# Review of a minibinder against an Alteromonadaceae Rho-GAP domain-containing protein

The target was a Rho-GAP domain-containing protein from Alteromonadaceae.

Target sequence: MQTIIQSLSENVQLIYRKSIDADQVISRLQHDGKGKFSAVFAKDAGFTTSSRLFKPYVQELANEVLSLEKLDEAAVKAQLPNLVKKMELLLKTLNQLQKTAR

Starting binder: PTEEERKLAAELEELREAHKRAPPIAKRLADQLMKLFADDPVKIQRRVTSFLITNIRFAEEEARR

Predicted starting complex, target first:
Amino acid sequence: MQTIIQSLSENVQLIYRKSIDADQVISRLQHDGKGKFSAVFAKDAGFTTSSRLFKPYVQELANEVLSLEKLDEAAVKAQLPNLVKKMELLLKTLNQLQKTAR
Amino acid sequence: PTEEERKLAAELEELREAHKRAPPIAKRLADQLMKLFADDPVKIQRRVTSFLITNIRFAEEEARR
Repeated sequence: MQTIIQSLSENVQLIYRKSIDADQVISRLQHDGKGKFSAVFAKDAGFTTSSRLFKPYVQELANEVLSLEKLDEAAVKAQLPNLVKKMELLLKTLNQLQKTAR
Repeated sequence: PTEEERKLAAELEELREAHKRAPPIAKRLADQLMKLFADDPVKIQRRVTSFLITNIRFAEEEARR
């Protein structure tokens, strides 16, 4: 279990670094009064967080990964498909923002 | 070959190609996921393939800079 949790953490750390860049773009648009200030994800995306920035969502995901350490293998396997889905969703949305913010 | 066999072969080929192209961090996670789900890979296989493809696309966008 520790090896997969380590791999998850490495990927979440990469997503976190990308979210810092994305949040700087969003913050400048909000400061200038440009653009919409809706939450990044609707509540049906599976996050409990509701935020106009990416970093709080990535922190929730990181906490979910860390919490896997106290679960047995069967419980970890039950959560992994959803965790990977959330990681993918964050990356897709970050990539889309980077493309449009050029 | 049956439709089911043809579909399975296509899905495995897509995974193999994505794995070849993906960045190392994504490949390591994919390897761990497939190892953990070896007894029931259908539960995770599409997630792994989609995750690898997403990482490839992100790396390609960054390379355009």

All structures and outcomes here were computed, and none rests on a binding measurement.

## Helix 3 and the binder's C-terminus

Trial 1 made the replacement F58I in binder helix 3, where the phenylalanine lay against target K18, L91, L94, N95 and Q98. With F58I included, the binder was predicted to outbind the starting design, and it became the parent. I58 kept only target L91 and N95, while binder T54 gained a hydrogen bond to target E88, and binder E61 gained one to N95 and a salt bridge to K99. The smaller side chain may have let these polar neighbours settle into place.

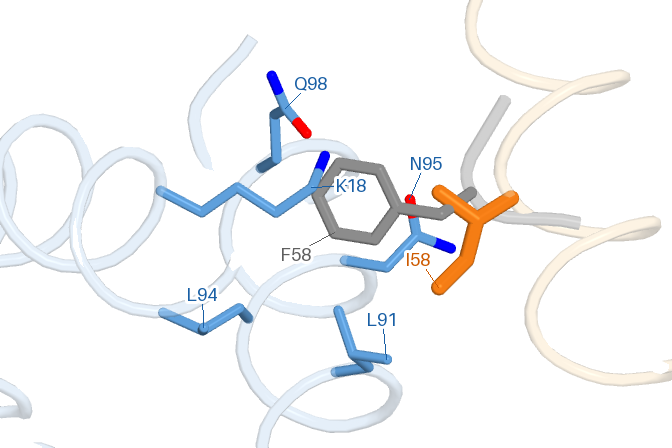
F58I beside target K18, L91, L94, N95 and Q98, with the old side chain gray, the new one orange and target residues blue. Dashes in these pictures mark polar contacts in a single prediction; the discussion ignores those that don't recur across predictions.

Trial 2 altered helix 3 by K43Q, at a lysine that only grazed target P81. The predicted grip stayed as it was, and the parent was kept. Glutamine grazed the same proline, suggesting that the charge contributed little.

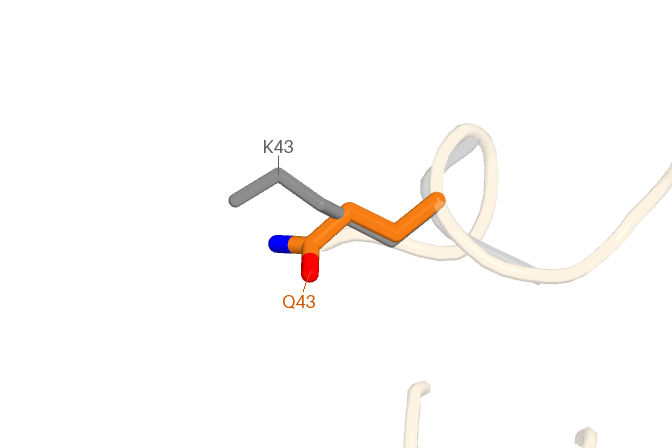
K43Q, with no target residue near enough to be drawn.

Trial 3 reversed the binder's terminal side-chain charge with R65E, where arginine brushed target Q98. The predicted consequence was preserved binding, so the parent stood. E65 brushed target R102 instead, probably too lightly for the opposite charges to matter.

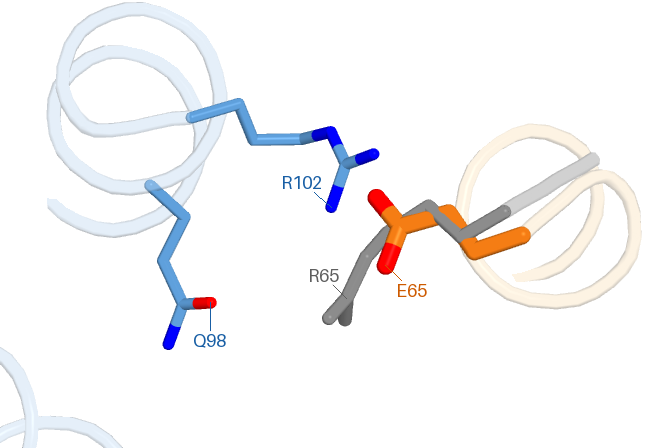
R65E with target Q98 and R102.

Trial 4 placed E62L in helix 3, at a glutamate that formed a salt bridge with target K18. In predicted binding the variant was unchanged, and it was not adopted. Leucine rested on target L14 and K18, and contacts shifted along binder helix 2. Nonpolar packing may have made up for the lost charge pair.

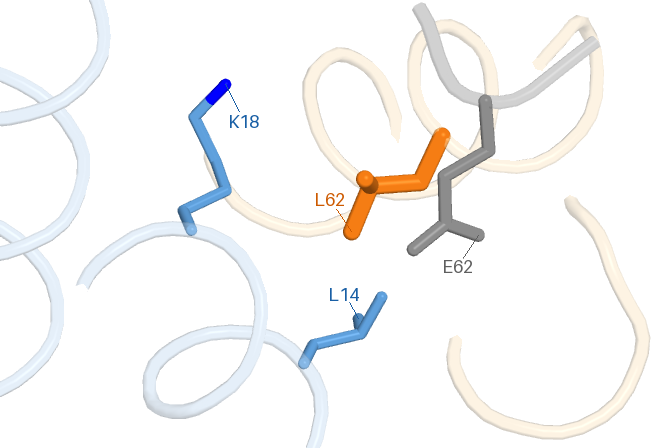
E62L with target L14 and K18, the old binder laid onto the new pose.

## The patch around target L80, P81 and V84

Trial 5 introduced L33V in binder helix 2, where leucine contacted target I4, L80 and V84. With it, the binder was expected to track the parent closely, and the parent stayed. Valine scarcely reached I4 and L80, so close packing here appeared dispensable.

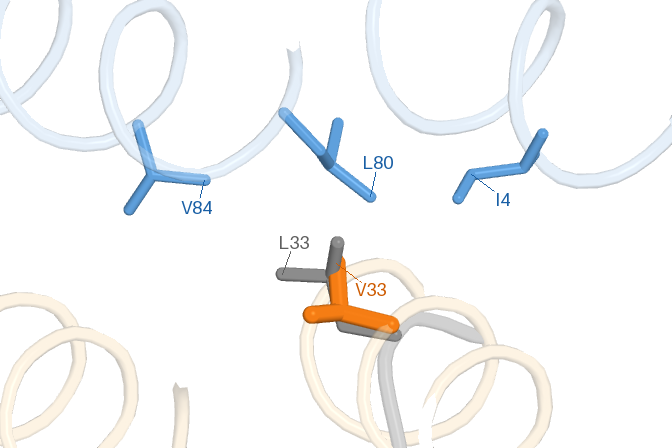
L33V with target I4, L80 and V84.

Trial 6 altered helix 3 by R47L, at an arginine lying across target P81, V84 and K85. The modelled grip held steady, and the replacement was not carried forward. Leucine retained P81 and K85, plausibly doing the work of arginine's nonpolar stem.

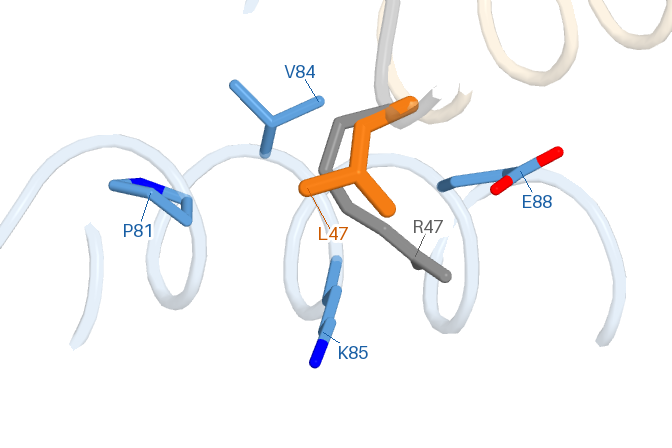
R47L with target P81, V84, K85 and E88.

Trial 7 tested I44F in helix 3, where isoleucine sat against target P81. The predicted consequence was weakened binding, and the variant was dropped. The ring reached target L80 and V84 as well as P81, but binder F51 lost its packing with target N11 and E88, and binder I25 with E10. The extra bulk may have shifted how the binder sat.

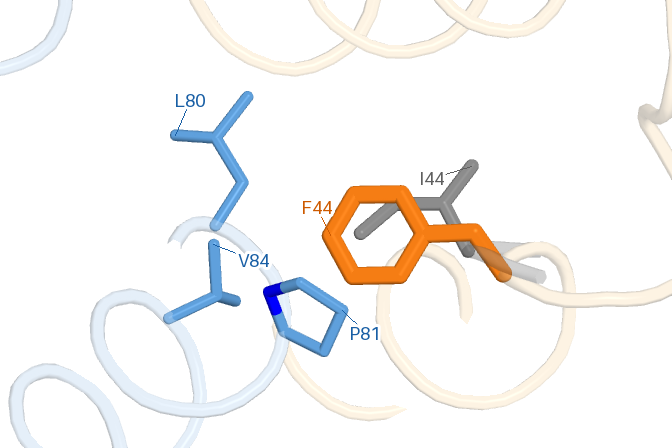
I44F with target L80, P81 and V84.

Trial 8 shortened the same isoleucine over target P81 with I44A. In predicted binding this variant was impaired, so I44 stayed. Alanine made no lasting contact, binder R47 left target P81, and binder F51 again lost N11 and E88. Since both larger and smaller residues did worse, the position seemed to need an intermediate size.

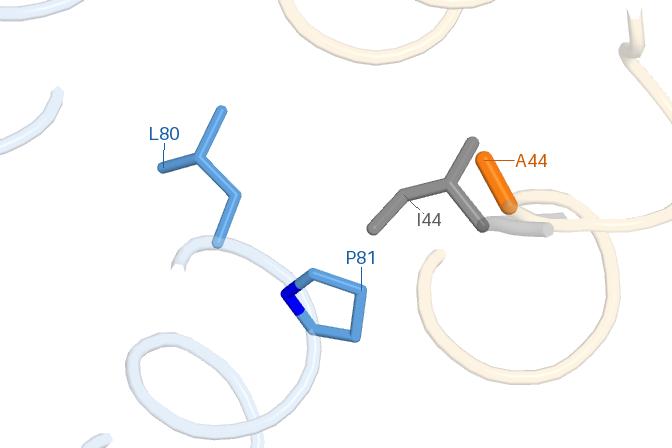
I44A with target L80 and P81.

## The middle of the site, near target N11 and M87

Trial 9 made L29A in binder helix 2, where leucine touched target S7, L8 and M87. Carrying it, the binder was predicted to match the parent, which remained in place. Alanine kept only S7, suggesting that the longer reach was not essential.

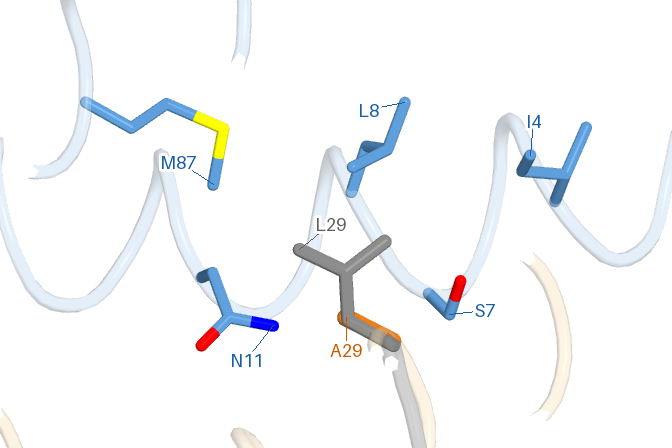
L29A with target I4, S7, L8, N11 and M87.

Trial 10 altered helix 3 by F51V, at a ring that spanned target N11, V84, M87, E88 and L91. The predicted grip loosened, and F51 was retained. Valine kept V84, M87 and E88 but lost N11 and L91, so the ring's breadth probably mattered. Contacts also shifted around binder helix 2, but the same shifts had accompanied E62L without penalty.

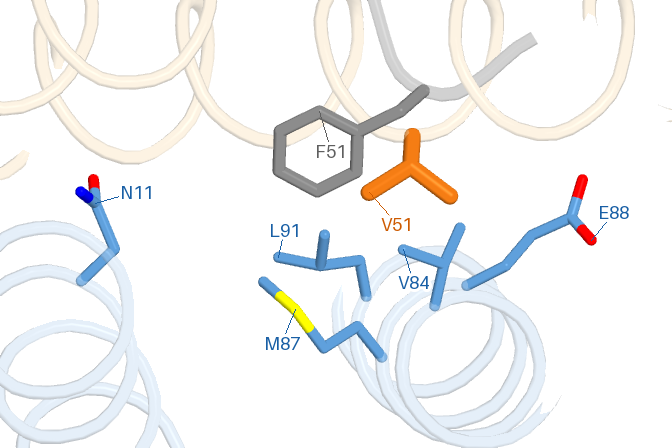
F51V with target N11, V84, M87, E88 and L91.

## Both ends of binder helix 2

Trial 11 tested L36V, at a leucine contacting target I4, E73 and K77. The computed consequence was preserved binding, with no change of parent. Valine gave up E73 but added target M1 and L80, apparently an even exchange of packing.

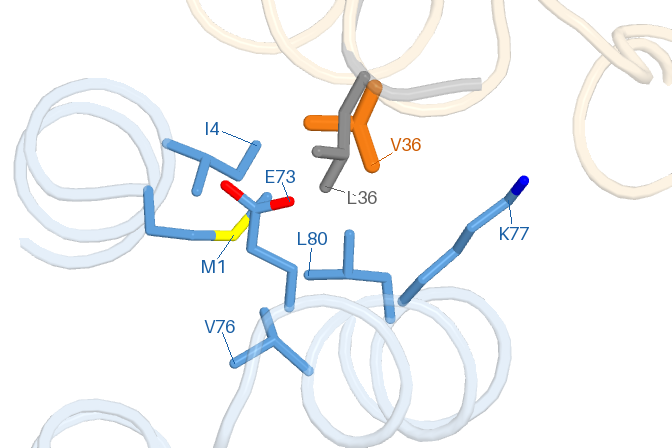
L36V with target M1, I4, E73, V76, K77 and L80.

Trial 12 introduced I25L, where isoleucine lay against target E10, N11 and L14 and its backbone hydrogen-bonded to N11. Predicted binding was unchanged, and the variant was set aside. Leucine reproduced all these contacts, suggesting that side-chain branching mattered little.

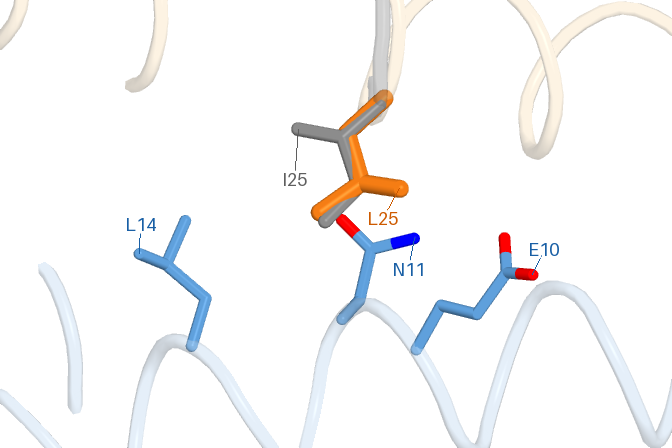
I25L with target E10, N11 and L14.

Trial 13 made F37R, at a ring resting on target K77 and L80. With this replacement, the binder was predicted to fall far short of the parent, and it was discarded. The variant could not be placed reliably on the target, leaving no new contacts to interpret. A likely cause was the exchange of a nonpolar ring for a positive charge beside a leucine and an already positive lysine.

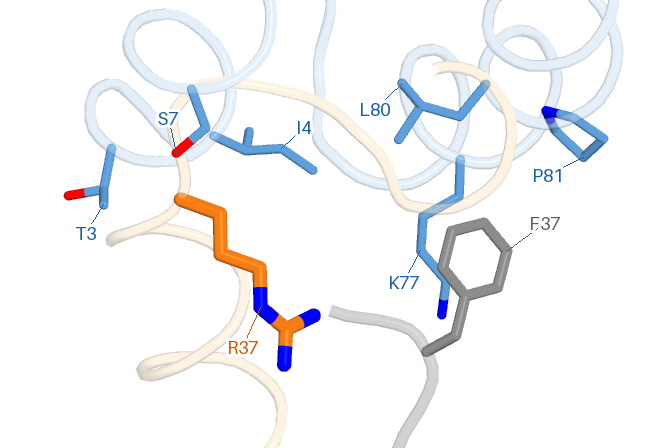
F37R laid onto the earlier design's pose, with target T3, I4, S7, K77, L80 and P81.

Trial 14 altered the binder by I25A, trimming the side chain that met target E10, N11 and L14. The modelled grip was maintained, and the parent stood. Alanine kept E10 and the backbone hydrogen bond to N11. That bond needs no particular side chain, which may explain why both leucine and alanine were tolerated.

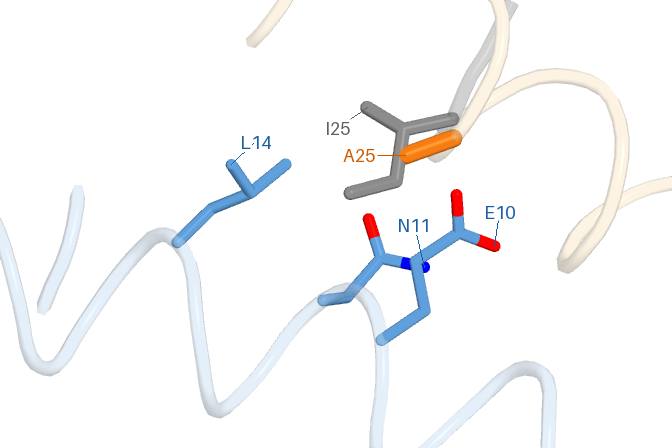
I25A with target E10, N11 and L14.

## The binder's tail and connecting loop

Trial 15 tested R65T, at the terminal arginine that skimmed target Q98. The predicted consequence was preserved binding, and R65 stayed. Threonine, like glutamate before it, only skimmed target R102, consistent with a position at the fringe of the interface.

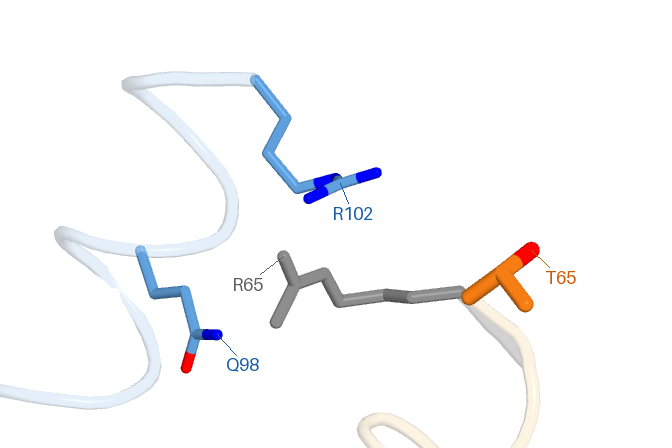
R65T with target Q98 and R102.

Trial 16 placed D40S in the loop between binder helices 2 and 3, where aspartate had no stable target contact. In predicted binding the variant was improved, and it became the parent. Serine touched target K77 only lightly. Binder Q32 traded packing on target T3 for hydrogen bonds to the T3 backbone and S7, and binder L36 gained target M1, while binder L29 and L33 lost target M87 and I4, respectively. A small neutral residue may have let the loop reseat helix 2, although serine's own contact did not explain the gain.

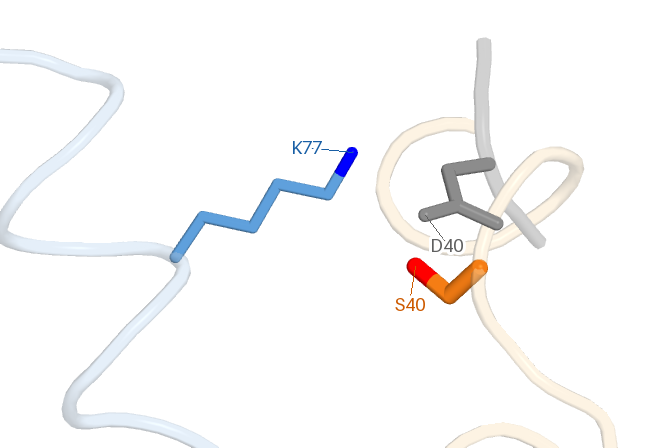
D40S with target K77.

## The whole interface

The best design was F58I+D40S, predicted to bind far better than the starting binder, with a confidently modelled interface.

Final binder: PTEEERKLAAELEELREAHKRAPPIAKRLADQLMKLFADSPVKIQRRVTSFLITNIRIAEEEARR

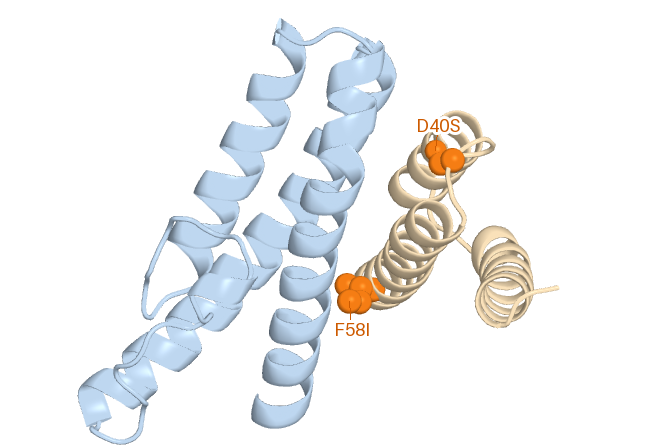
The final complex, with the target pale blue, the binder pale orange and the side chains from F58I+D40S as orange spheres.

The predictions favored a nonpolar core built on three binder positions: phenylalanine at 37 against target K77, L80 and P81, a medium-sized side chain such as isoleucine at 44 over target P81, and a broad ring at 51 across target V84, M87, E88 and L91. Around that core, they preferred isoleucine to phenylalanine at 58 and serine to aspartate at 40. Both gains came with new polar contacts made by other residues. In the final model, binder Q32 hydrogen-bonded to target T3 and S7, and binder R47, S50 and T54 all made polar contacts with target E88.

Binder positions 25, 29, 33, 36, 43, 47, 62 and 65 tolerated the replacements tried, though only one at a time, so their combined loss of packing remained untested. The predictions argued against arginine at 37, a much larger or smaller residue at 44, and shrinking the ring at 51.